# Editing a minibinder against the ribosomal silencing factor RsfS

Target, RsfS from Candidatus Aerophobetes: MRISRRKRDLIPKRLIKDAIKIVEDKKAKDIVLLNLKEISTITDYFIICGGESSLHMRSIAQELEENLSKQGVTLLNPKDFMNNRWILLDFGSIVVHIFSQAGRDFYQLERLWADAGKTIVSDQ

Starting binder, 92 residues: MKKPKILVLYDPNDPERSEEYVKKMKEVAKEYNVEAVVIEAEELGINKQGMLSLARRVFEQLEKSGKKLYDKLIKYLIRVTKWIEKVRKKLQ

Predicted structure:
Amino acid sequence: MRISRRKRDLIPKRLIKDAIKIVEDKKAKDIVLLNLKEISTITDYFIICGGESSLHMRSIAQELEENLSKQGVTLLNPKDFMNNRWILLDFGSIVVHIFSQAGRDFYQLERLWADAGKTIVSDQ
Amino acid sequence: MKKPKILVLYDPNDPERSEEYVKKMKEVAKEYNVEAVVIEAEELGINKQGMLSLARRVFEQLEKSGKKLYDKLIKYLIRVTKWIEKVRKKLQ
């Protein structure tokens, strides 16, 4: 009997690395990875990052959706890329949050999950 | 000591699914001695589309998983509810 462990184990890790590379290449600000596996059943990881303008936020969101779609990872929520404070992309095992600086300061989503494993990917 | 609260999102654009979700959430809330507070997604004043997507996944988890996952899910919802309440106070 062979279960598909390789697919399940690798998809979250490769997806995380790919998503982080995409947001880095799009020059997203202050990229943070939160590991929620021990505290949530809804998703495994949050990626939280910032955009400098609504156009920049939209560019990051579009690149994520297009690139991950090519890898068979479907965006599960309706596109709302015109939001100029907070774009939420639900890819299932990861959820990507793209904030304006004002939105990031207002919502303080990272503080809500202070007990999550946190990796600062970019502090720019 | 007051019961902790969980917010349960209702989408008036999908009333049949929302009614199923509300019914299930009220059942689970009663089992865990938690107050289920129903709110329409538009009244939330927060990222409607994203929050509805996550709420749909909550419902799917409740239908698929055994009761062993309910503890984590309820703790998650209580935490998010407290955070939402803080955010909504700032909007006043």

The site on the target spans a loop around Thr41 and Ile42, strands bearing Trp86, Leu88 and Asp90, and a helical stretch with Phe106, Tyr107 and Leu112, next to Trp113. The binder meets it with its second and third helices. Every edit is made in the binder, and each mutant is compared with the running best, initially the starting sequence. All structures and binding changes come from a prediction model, and none is measured.

## Tryptophan in place of Asn47

The tryptophan mutant underperforms in silico. Asn47, on helix 2, rests against the target's Trp86 and hydrogen-bonds to its backbone. Tryptophan touches the target's Trp86 and Tyr107 but loses that bond, which the extra packing apparently cannot repay. The binder's Ser53 also leaves the target's Asn77.

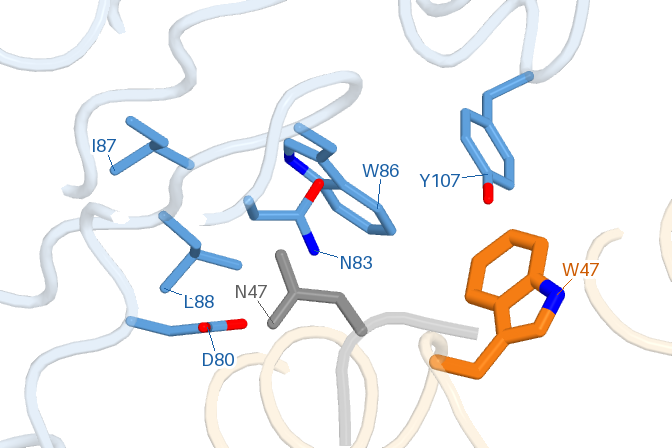
Tryptophan in place of Asn47 near the target's Trp86 and Tyr107, with the old side chain gray, the new one orange and target residues blue. Here and below, any dashes link polar atoms that lie close in one sampled model; the text goes by what most predictions agree on, which may be fewer bonds.

## Tyrosine in place of Asn47

With tyrosine, predicted binding is sharply reduced. The model cannot place the binder reliably, so there are no new contacts to read. As with tryptophan, a bulky ring may be a poor substitute for an amide that bonds to the target's backbone.

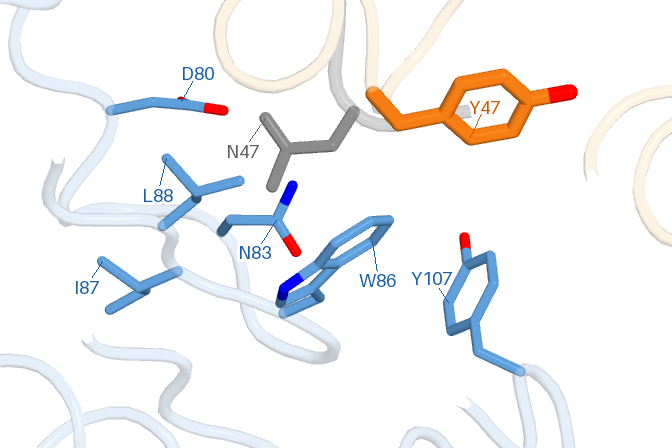
Tyrosine in place of Asn47, with the target's Asp80, Trp86 and Tyr107.

## Isoleucine in place of Val87

The modelled interaction gets stronger, and this mutant becomes the running best. Val87, on helix 3, touches only the target's Tyr107. Isoleucine, one carbon larger, also reaches Phe106, plausibly covering more of this aromatic patch. Elsewhere, the binder's Leu69 meets the target's Thr41.

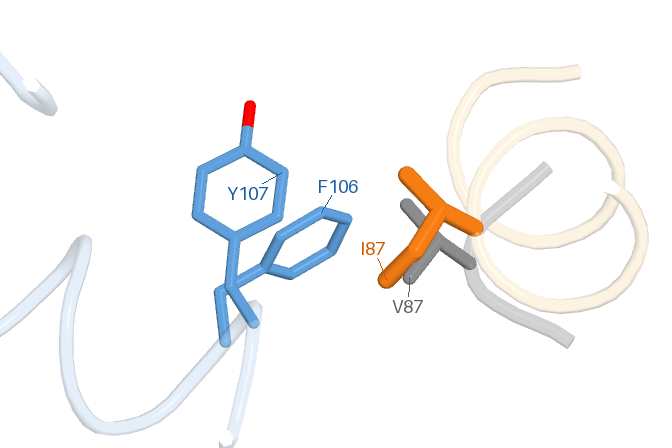
Isoleucine in place of Val87, beside the target's Phe106 and Tyr107.

## Leucine in place of Ile46

Predicted binding is reduced, so isoleucine stays. In the running best, Ile46 of helix 2 lies against the target's Tyr107. Leucine keeps that contact and adds the target's Trp86, so the contacts do not explain the decline.

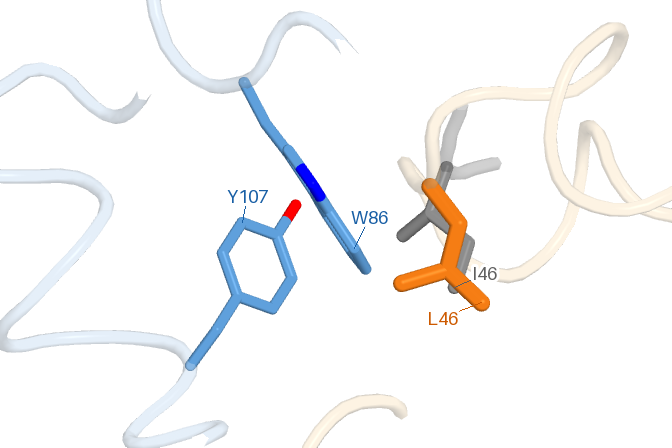
Leucine in place of Ile46, beside the target's Trp86 and Tyr107.

## Leucine in place of Trp83, arginine in place of Ile87

This mutant underperforms badly in silico and has no dependable binding position. Trp83, on helix 3, sits among the target's Trp86, Tyr107, Leu109 and Leu112 and hydrogen-bonds to the backbone of Tyr107. Leucine is smaller and cannot form that bond, while arginine brings a charge to the aromatic patch. Either could be responsible.

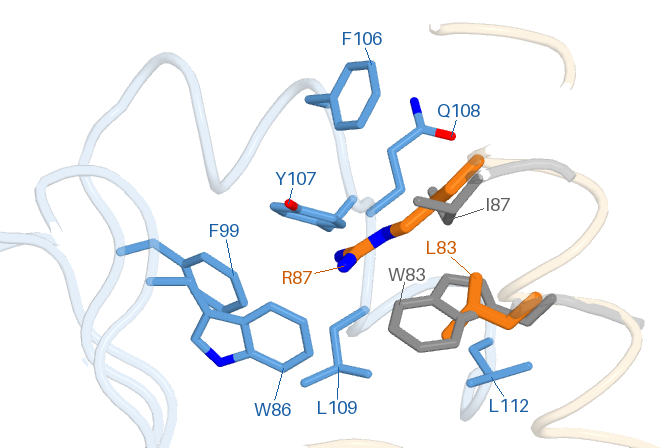
Leucine in place of Trp83 and arginine in place of Ile87, overlaid on the earlier pose near the target's Trp86, Phe106 and Tyr107.

## Glutamate in place of Lys67

Predicted binding is essentially unchanged, and the edit is not kept. Position 67 lies in a binder loop where neither side chain touches the target consistently, which probably explains why reversing the charge matters so little.

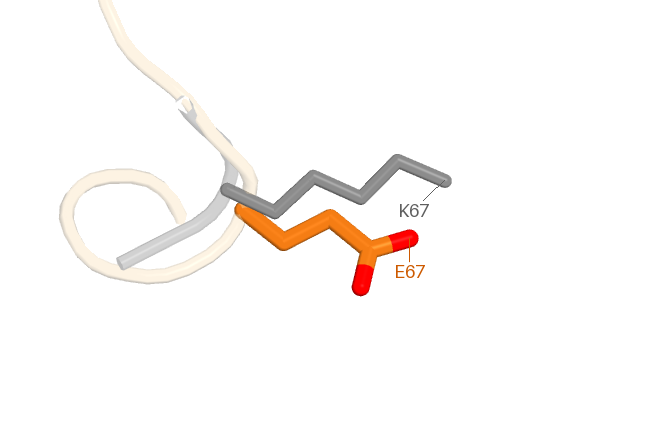
Glutamate in place of Lys67, with no target residue close enough to draw.

## Phenylalanine in place of Gln49, methionine in place of Arg57

The modelled interaction gets much weaker. Arg57, on helix 2, forms a salt bridge with the target's Asp90 and hydrogen-bonds to the backbone of Ile42 and Gly92. Methionine merely rests against the target's Asp90 and Val95. Position 49 trades the target's Pro78 for Asp80, and the binder's Tyr76 and Val80 each lose a contact. The missing polar bonds are a likely cause, though the edits are not separated.

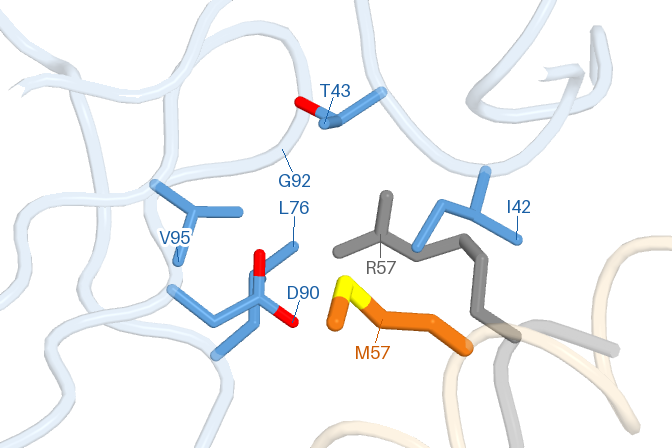
Methionine in place of Arg57, among the target's Ile42, Asp90, Gly92 and Val95.

## Tyrosine in place of Ser53, phenylalanine in place of Tyr76

Together these edits underperform in silico. Ser53, on helix 2, hydrogen-bonds to the target's Asp90; tyrosine loses that bond, keeps touching Asn77 and adds Pro78. On helix 3, phenylalanine retains all of Tyr76's contacts, with the target's Ser40, Ile42 and Trp113. That points tentatively to position 53, but the missing hydroxyl at 76 could also matter.

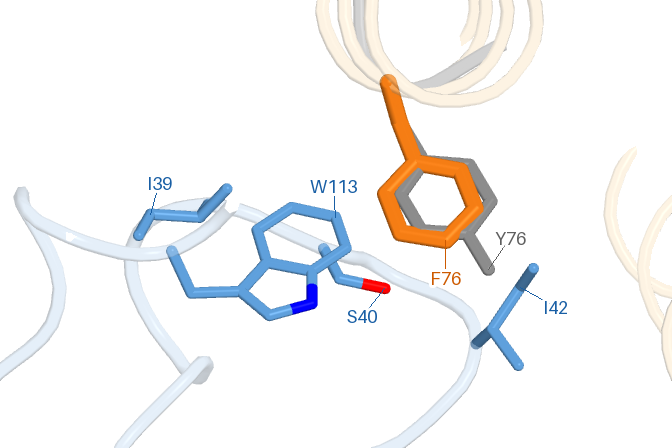
Phenylalanine in place of Tyr76, with the target's Ser40, Ile42 and Trp113.

## Tryptophan in place of Arg57

Predicted binding falls steeply, and the model settles on no reliable arrangement. This edit isolates position 57. A rigid, neutral ring cannot form a salt bridge with the target's Asp90 and presumably cannot reproduce arginine's bonds to the nearby backbone.

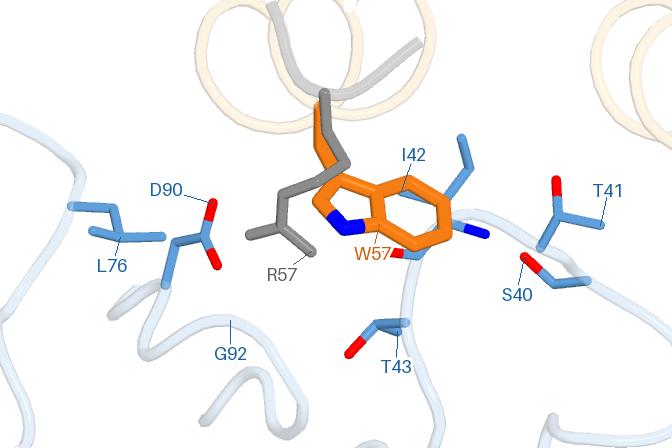
Tryptophan in place of Arg57, overlaid on the earlier pose near the target's Ile42, Asp90 and Gly92.

## Alanine in place of Ser53, glutamine in place of Arg57

The pair makes the modelled interaction far weaker. Alanine gives up serine's bond to the target's Asp90. Glutamine does hydrogen-bond to Asp90, but the salt bridge and the backbone bonds to the target's Ile42 and Gly92 disappear. New contacts from the binder's Gln49 and Met51 do not compensate. Polarity alone seems insufficient at 57, although alanine may share the blame.

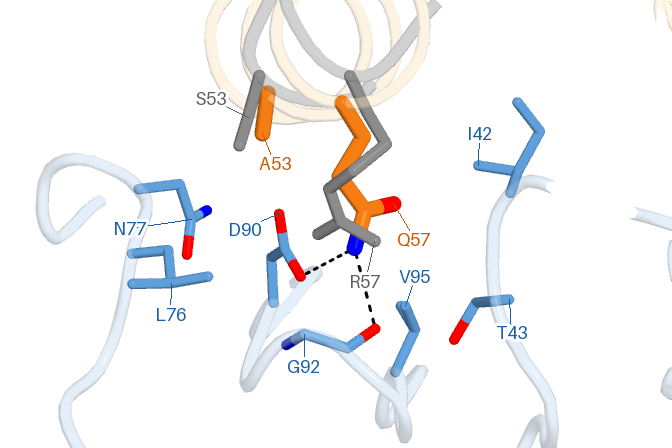
Glutamine in place of Arg57 and alanine in place of Ser53, near the target's Ile42, Asn77 and Asp90.

## Isoleucine in place of both Lys72 and Leu73

Predicted binding is reduced. At position 72 of helix 3, isoleucine touches the target's Thr41 as lysine does. At 73, it loses leucine's contact with the target's Ile42 and only grazes Thr41. Poorer coverage of Ile42 could explain the result, as could the loss of lysine's charge.

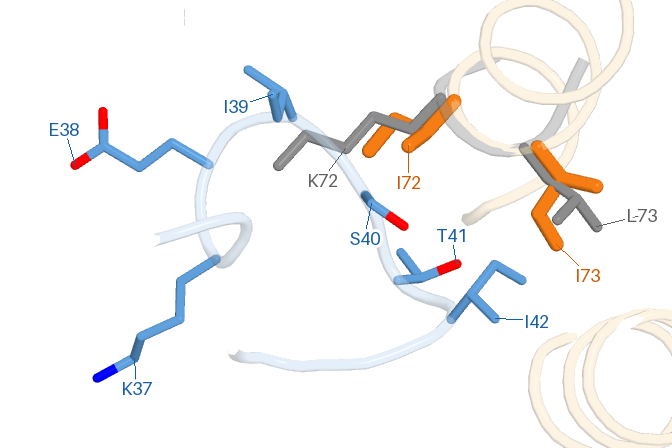
Isoleucine in place of Lys72 and Leu73, beside the target's Thr41 and Ile42.

## Lysine in place of Trp83

The lysine mutant underperforms severely in silico, leaving the binder's placement uncertain. A thin, charged chain probably cannot fill the hydrophobic space between the target's Trp86, Tyr107, Leu109 and Leu112. With no accompanying edit, the loss traces to position 83.

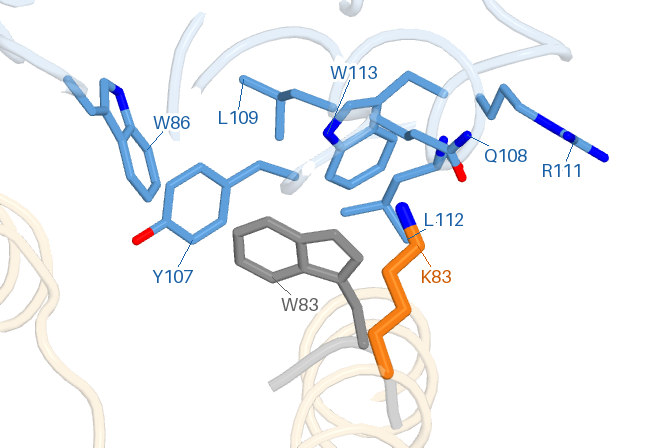
Lysine in place of Trp83, overlaid on the earlier pose among the target's Trp86, Tyr107, Leu109 and Leu112.

## Proline in place of Ile46

With proline, the modelled interaction gets much weaker. Where isoleucine packs against the target's Tyr107, proline just brushes Tyr107 and Asn83. The binder also loses the hydrogen bonds of Asn47 and Ser53 and the contact made by Leu69. Such scattered losses suggest that proline's constrained backbone distorts or shifts helix 2.

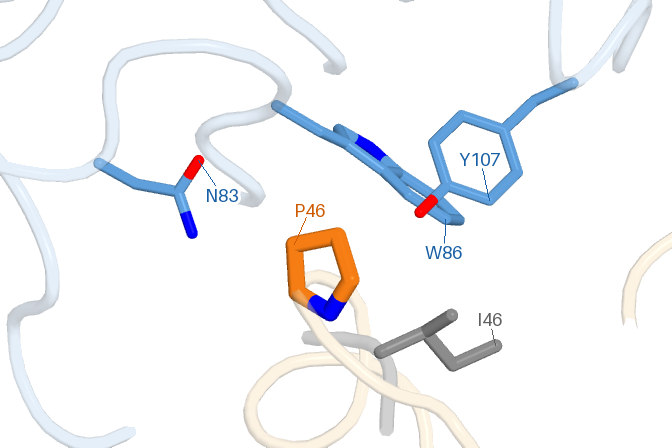
Proline in place of Ile46, near the target's Asn83, Trp86 and Tyr107.

## Glutamine in place of Asn47

The glutamine mutant outperforms the running best in silico and replaces it. The longer side chain keeps the bond to the backbone of the target's Trp86 and also reaches Leu88, while the binder's Lys72 gains the target's Ile39. Unlike the rings tried here, glutamine adds reach while preserving the amide, which may be why it helps.

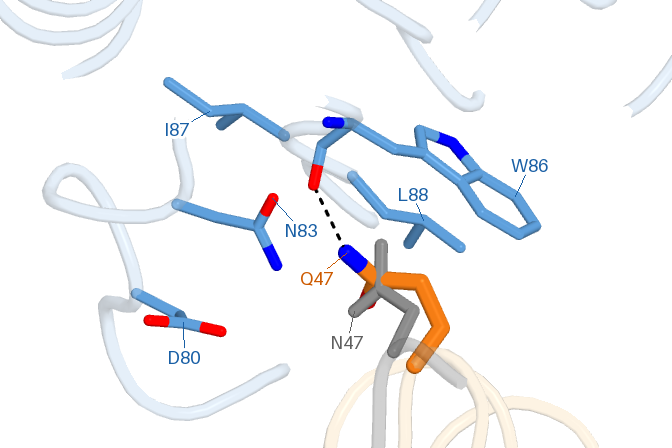
Glutamine in place of Asn47, with the target's Asp80, Trp86 and Leu88.

## Glutamate in place of both Val58 and Lys67

Predicted binding is improved, and both edits are carried forward. Val58, on helix 2, touches only the target's Ile42. Glutamate keeps that contact and adds packing and a hydrogen bond to Thr41. Position 67 remains away from the target and made little difference alone, so Glu58 is the likelier contributor.

Other contacts along helix 2 shift too. The binder's Ile46 and Gln47 engage the target's Asp80, the latter by a hydrogen bond, and the binder's Met51 meets the target's Phe46. The binder's Gln49 and Ser53 let go of the target's Pro78, Asn77 and Asp90, so the serine's hydrogen bond appears dispensable in this setting.

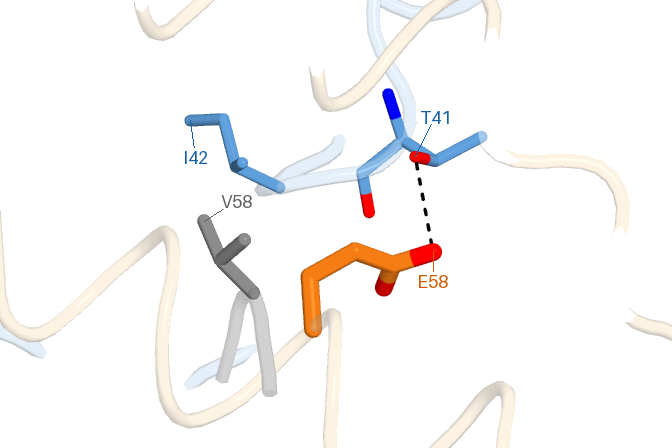
Glutamate in place of Val58, beside the target's Thr41 and Ile42.

## Leucine in place of Ile46, glutamate in place of Leu91

The modelled interaction gets stronger, making this the running best. Neither position changes partner: 46 stays against the target's Asp80, and 91, at the end of helix 3, against Phe106. The binder's Val80 regains the target's Trp113, but the contacts offer little further explanation. Leucine at 46 underperformed earlier, when that position faced the target's Tyr107. Its surroundings have since changed and Glu91 arrives with it, so neither edit can be credited alone.

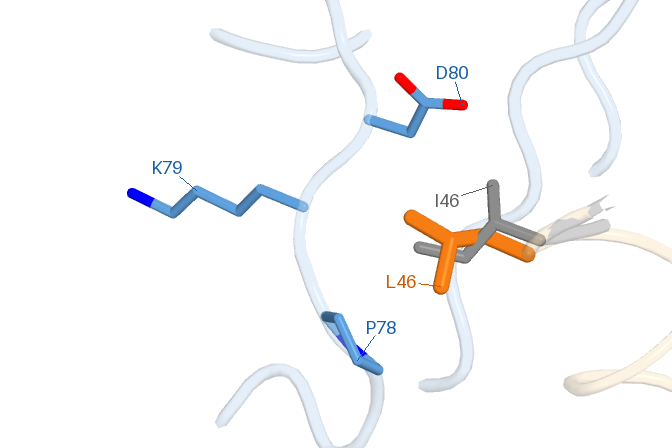
Leucine in place of Ile46, near the target's Pro78, Lys79 and Asp80.

## Proline in place of Glu40

Predicted binding holds about level, and glutamate stays. This position, on the binder's second strand, has no lasting contact with the target before or after the edit, consistent with the lack of effect.

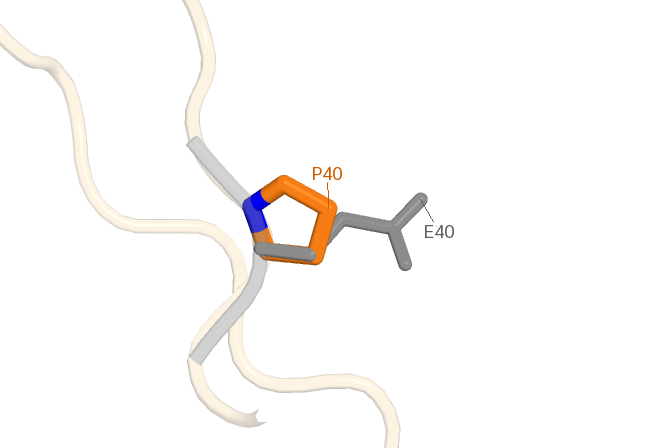
Proline in place of Glu40, with no target residue near enough to show.

## Valine in place of Ile87

Returning to valine leaves the modelled interaction about the same, so isoleucine is retained. Valine keeps the target's Tyr107 and loses Phe106. The reverse edit helped earlier, which suggests that the value of this extra contact depends on the rest of the interface.

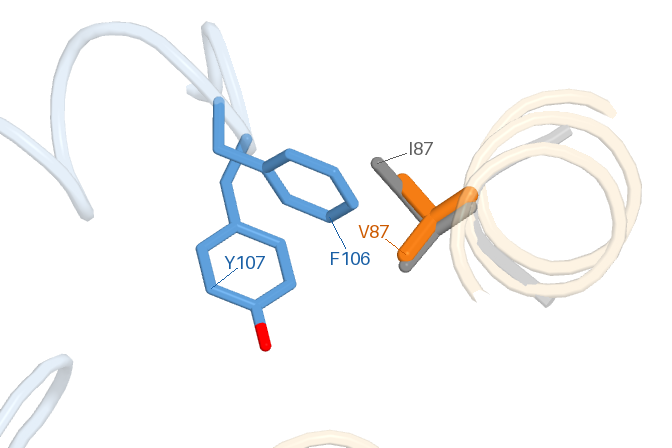
Valine in place of Ile87, beside the target's Phe106 and Tyr107.

## Aspartate in place of Gly50, leucine in place of Tyr76

This mutant underperforms by a wide margin in silico. Gly50, on helix 2, only skims the target's Leu88; aspartate presses against it and hydrogen-bonds to Asn77. Leucine at 76 still touches the target's Ile42 and Trp113, but the binder's Lys72 and Val80 lose the target's Ser40 and Trp113, respectively. A charge beside a hydrophobic side chain could be costly, as could the missing ring at 76.

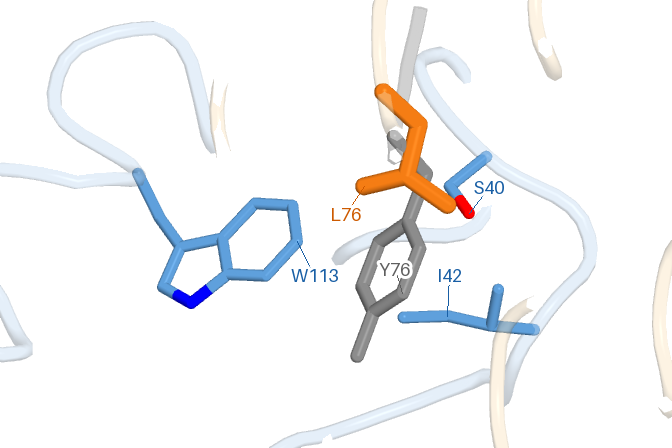
Leucine in place of Tyr76, with the target's Ser40, Ile42 and Trp113.

## What the predictions favor

The best design overall carries Leu46, Gln47, Glu58, Glu67, Ile87 and Glu91. It far outperforms the starting binder in silico, and its interface is modelled with confidence.

Final binder: MKKPKILVLYDPNDPERSEEYVKKMKEVAKEYNVEAVVIEAEELGLQKQGMLSLARREFEQLEKSGEKLYDKLIKYLIRVTKWIEKIRKKEQ

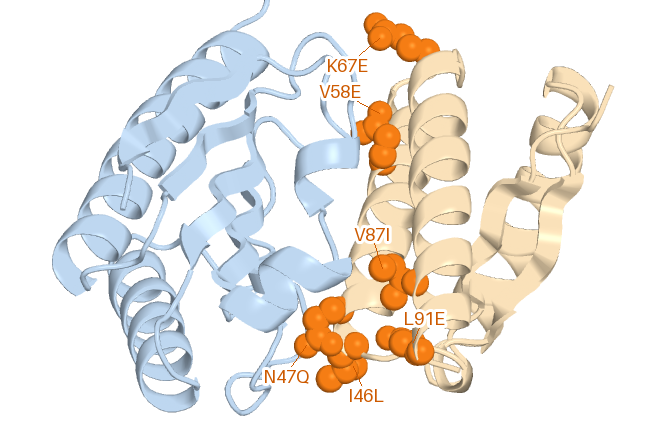
The whole final complex, with the target pale blue, the binder pale orange and side chains that differ from the start as orange spheres.

The predictions favor two anchors on the binder. Trp83 supplies a large aromatic ring for the target's Trp86, Tyr107, Leu109 and Leu112, plus a backbone hydrogen bond. Arg57 supplies a long, positive side chain that links the target's Asp90 with the backbone of Ile42 and Gly92. Every mutant lacking either has much weaker predicted binding.

Around these, the model prefers an amide at binder position 47, best as glutamine, for the backbone of the target's Trp86. Glutamate at 58 appears to suit the target's Thr41, and isoleucine or valine at 87 suits its Tyr107. In the final model, the binder's Met51, Leu54 and Tyr76 cover hydrophobic surface including the target's Phe46, Ile42 and Trp113, while the binder's Lys75 and Arg79 pair with the target's Asp115. These contacts have not been tested individually.

The predictions argue against replacing either anchor, placing aromatic rings at 47 or putting proline at 46. They also disfavor the paired edits tried at 53 and 76, at 50 and 76, and at 72 and 73. Small hydrophobic swaps at 46 and 87 fare differently from one design to the next and are best judged afresh as the interface changes.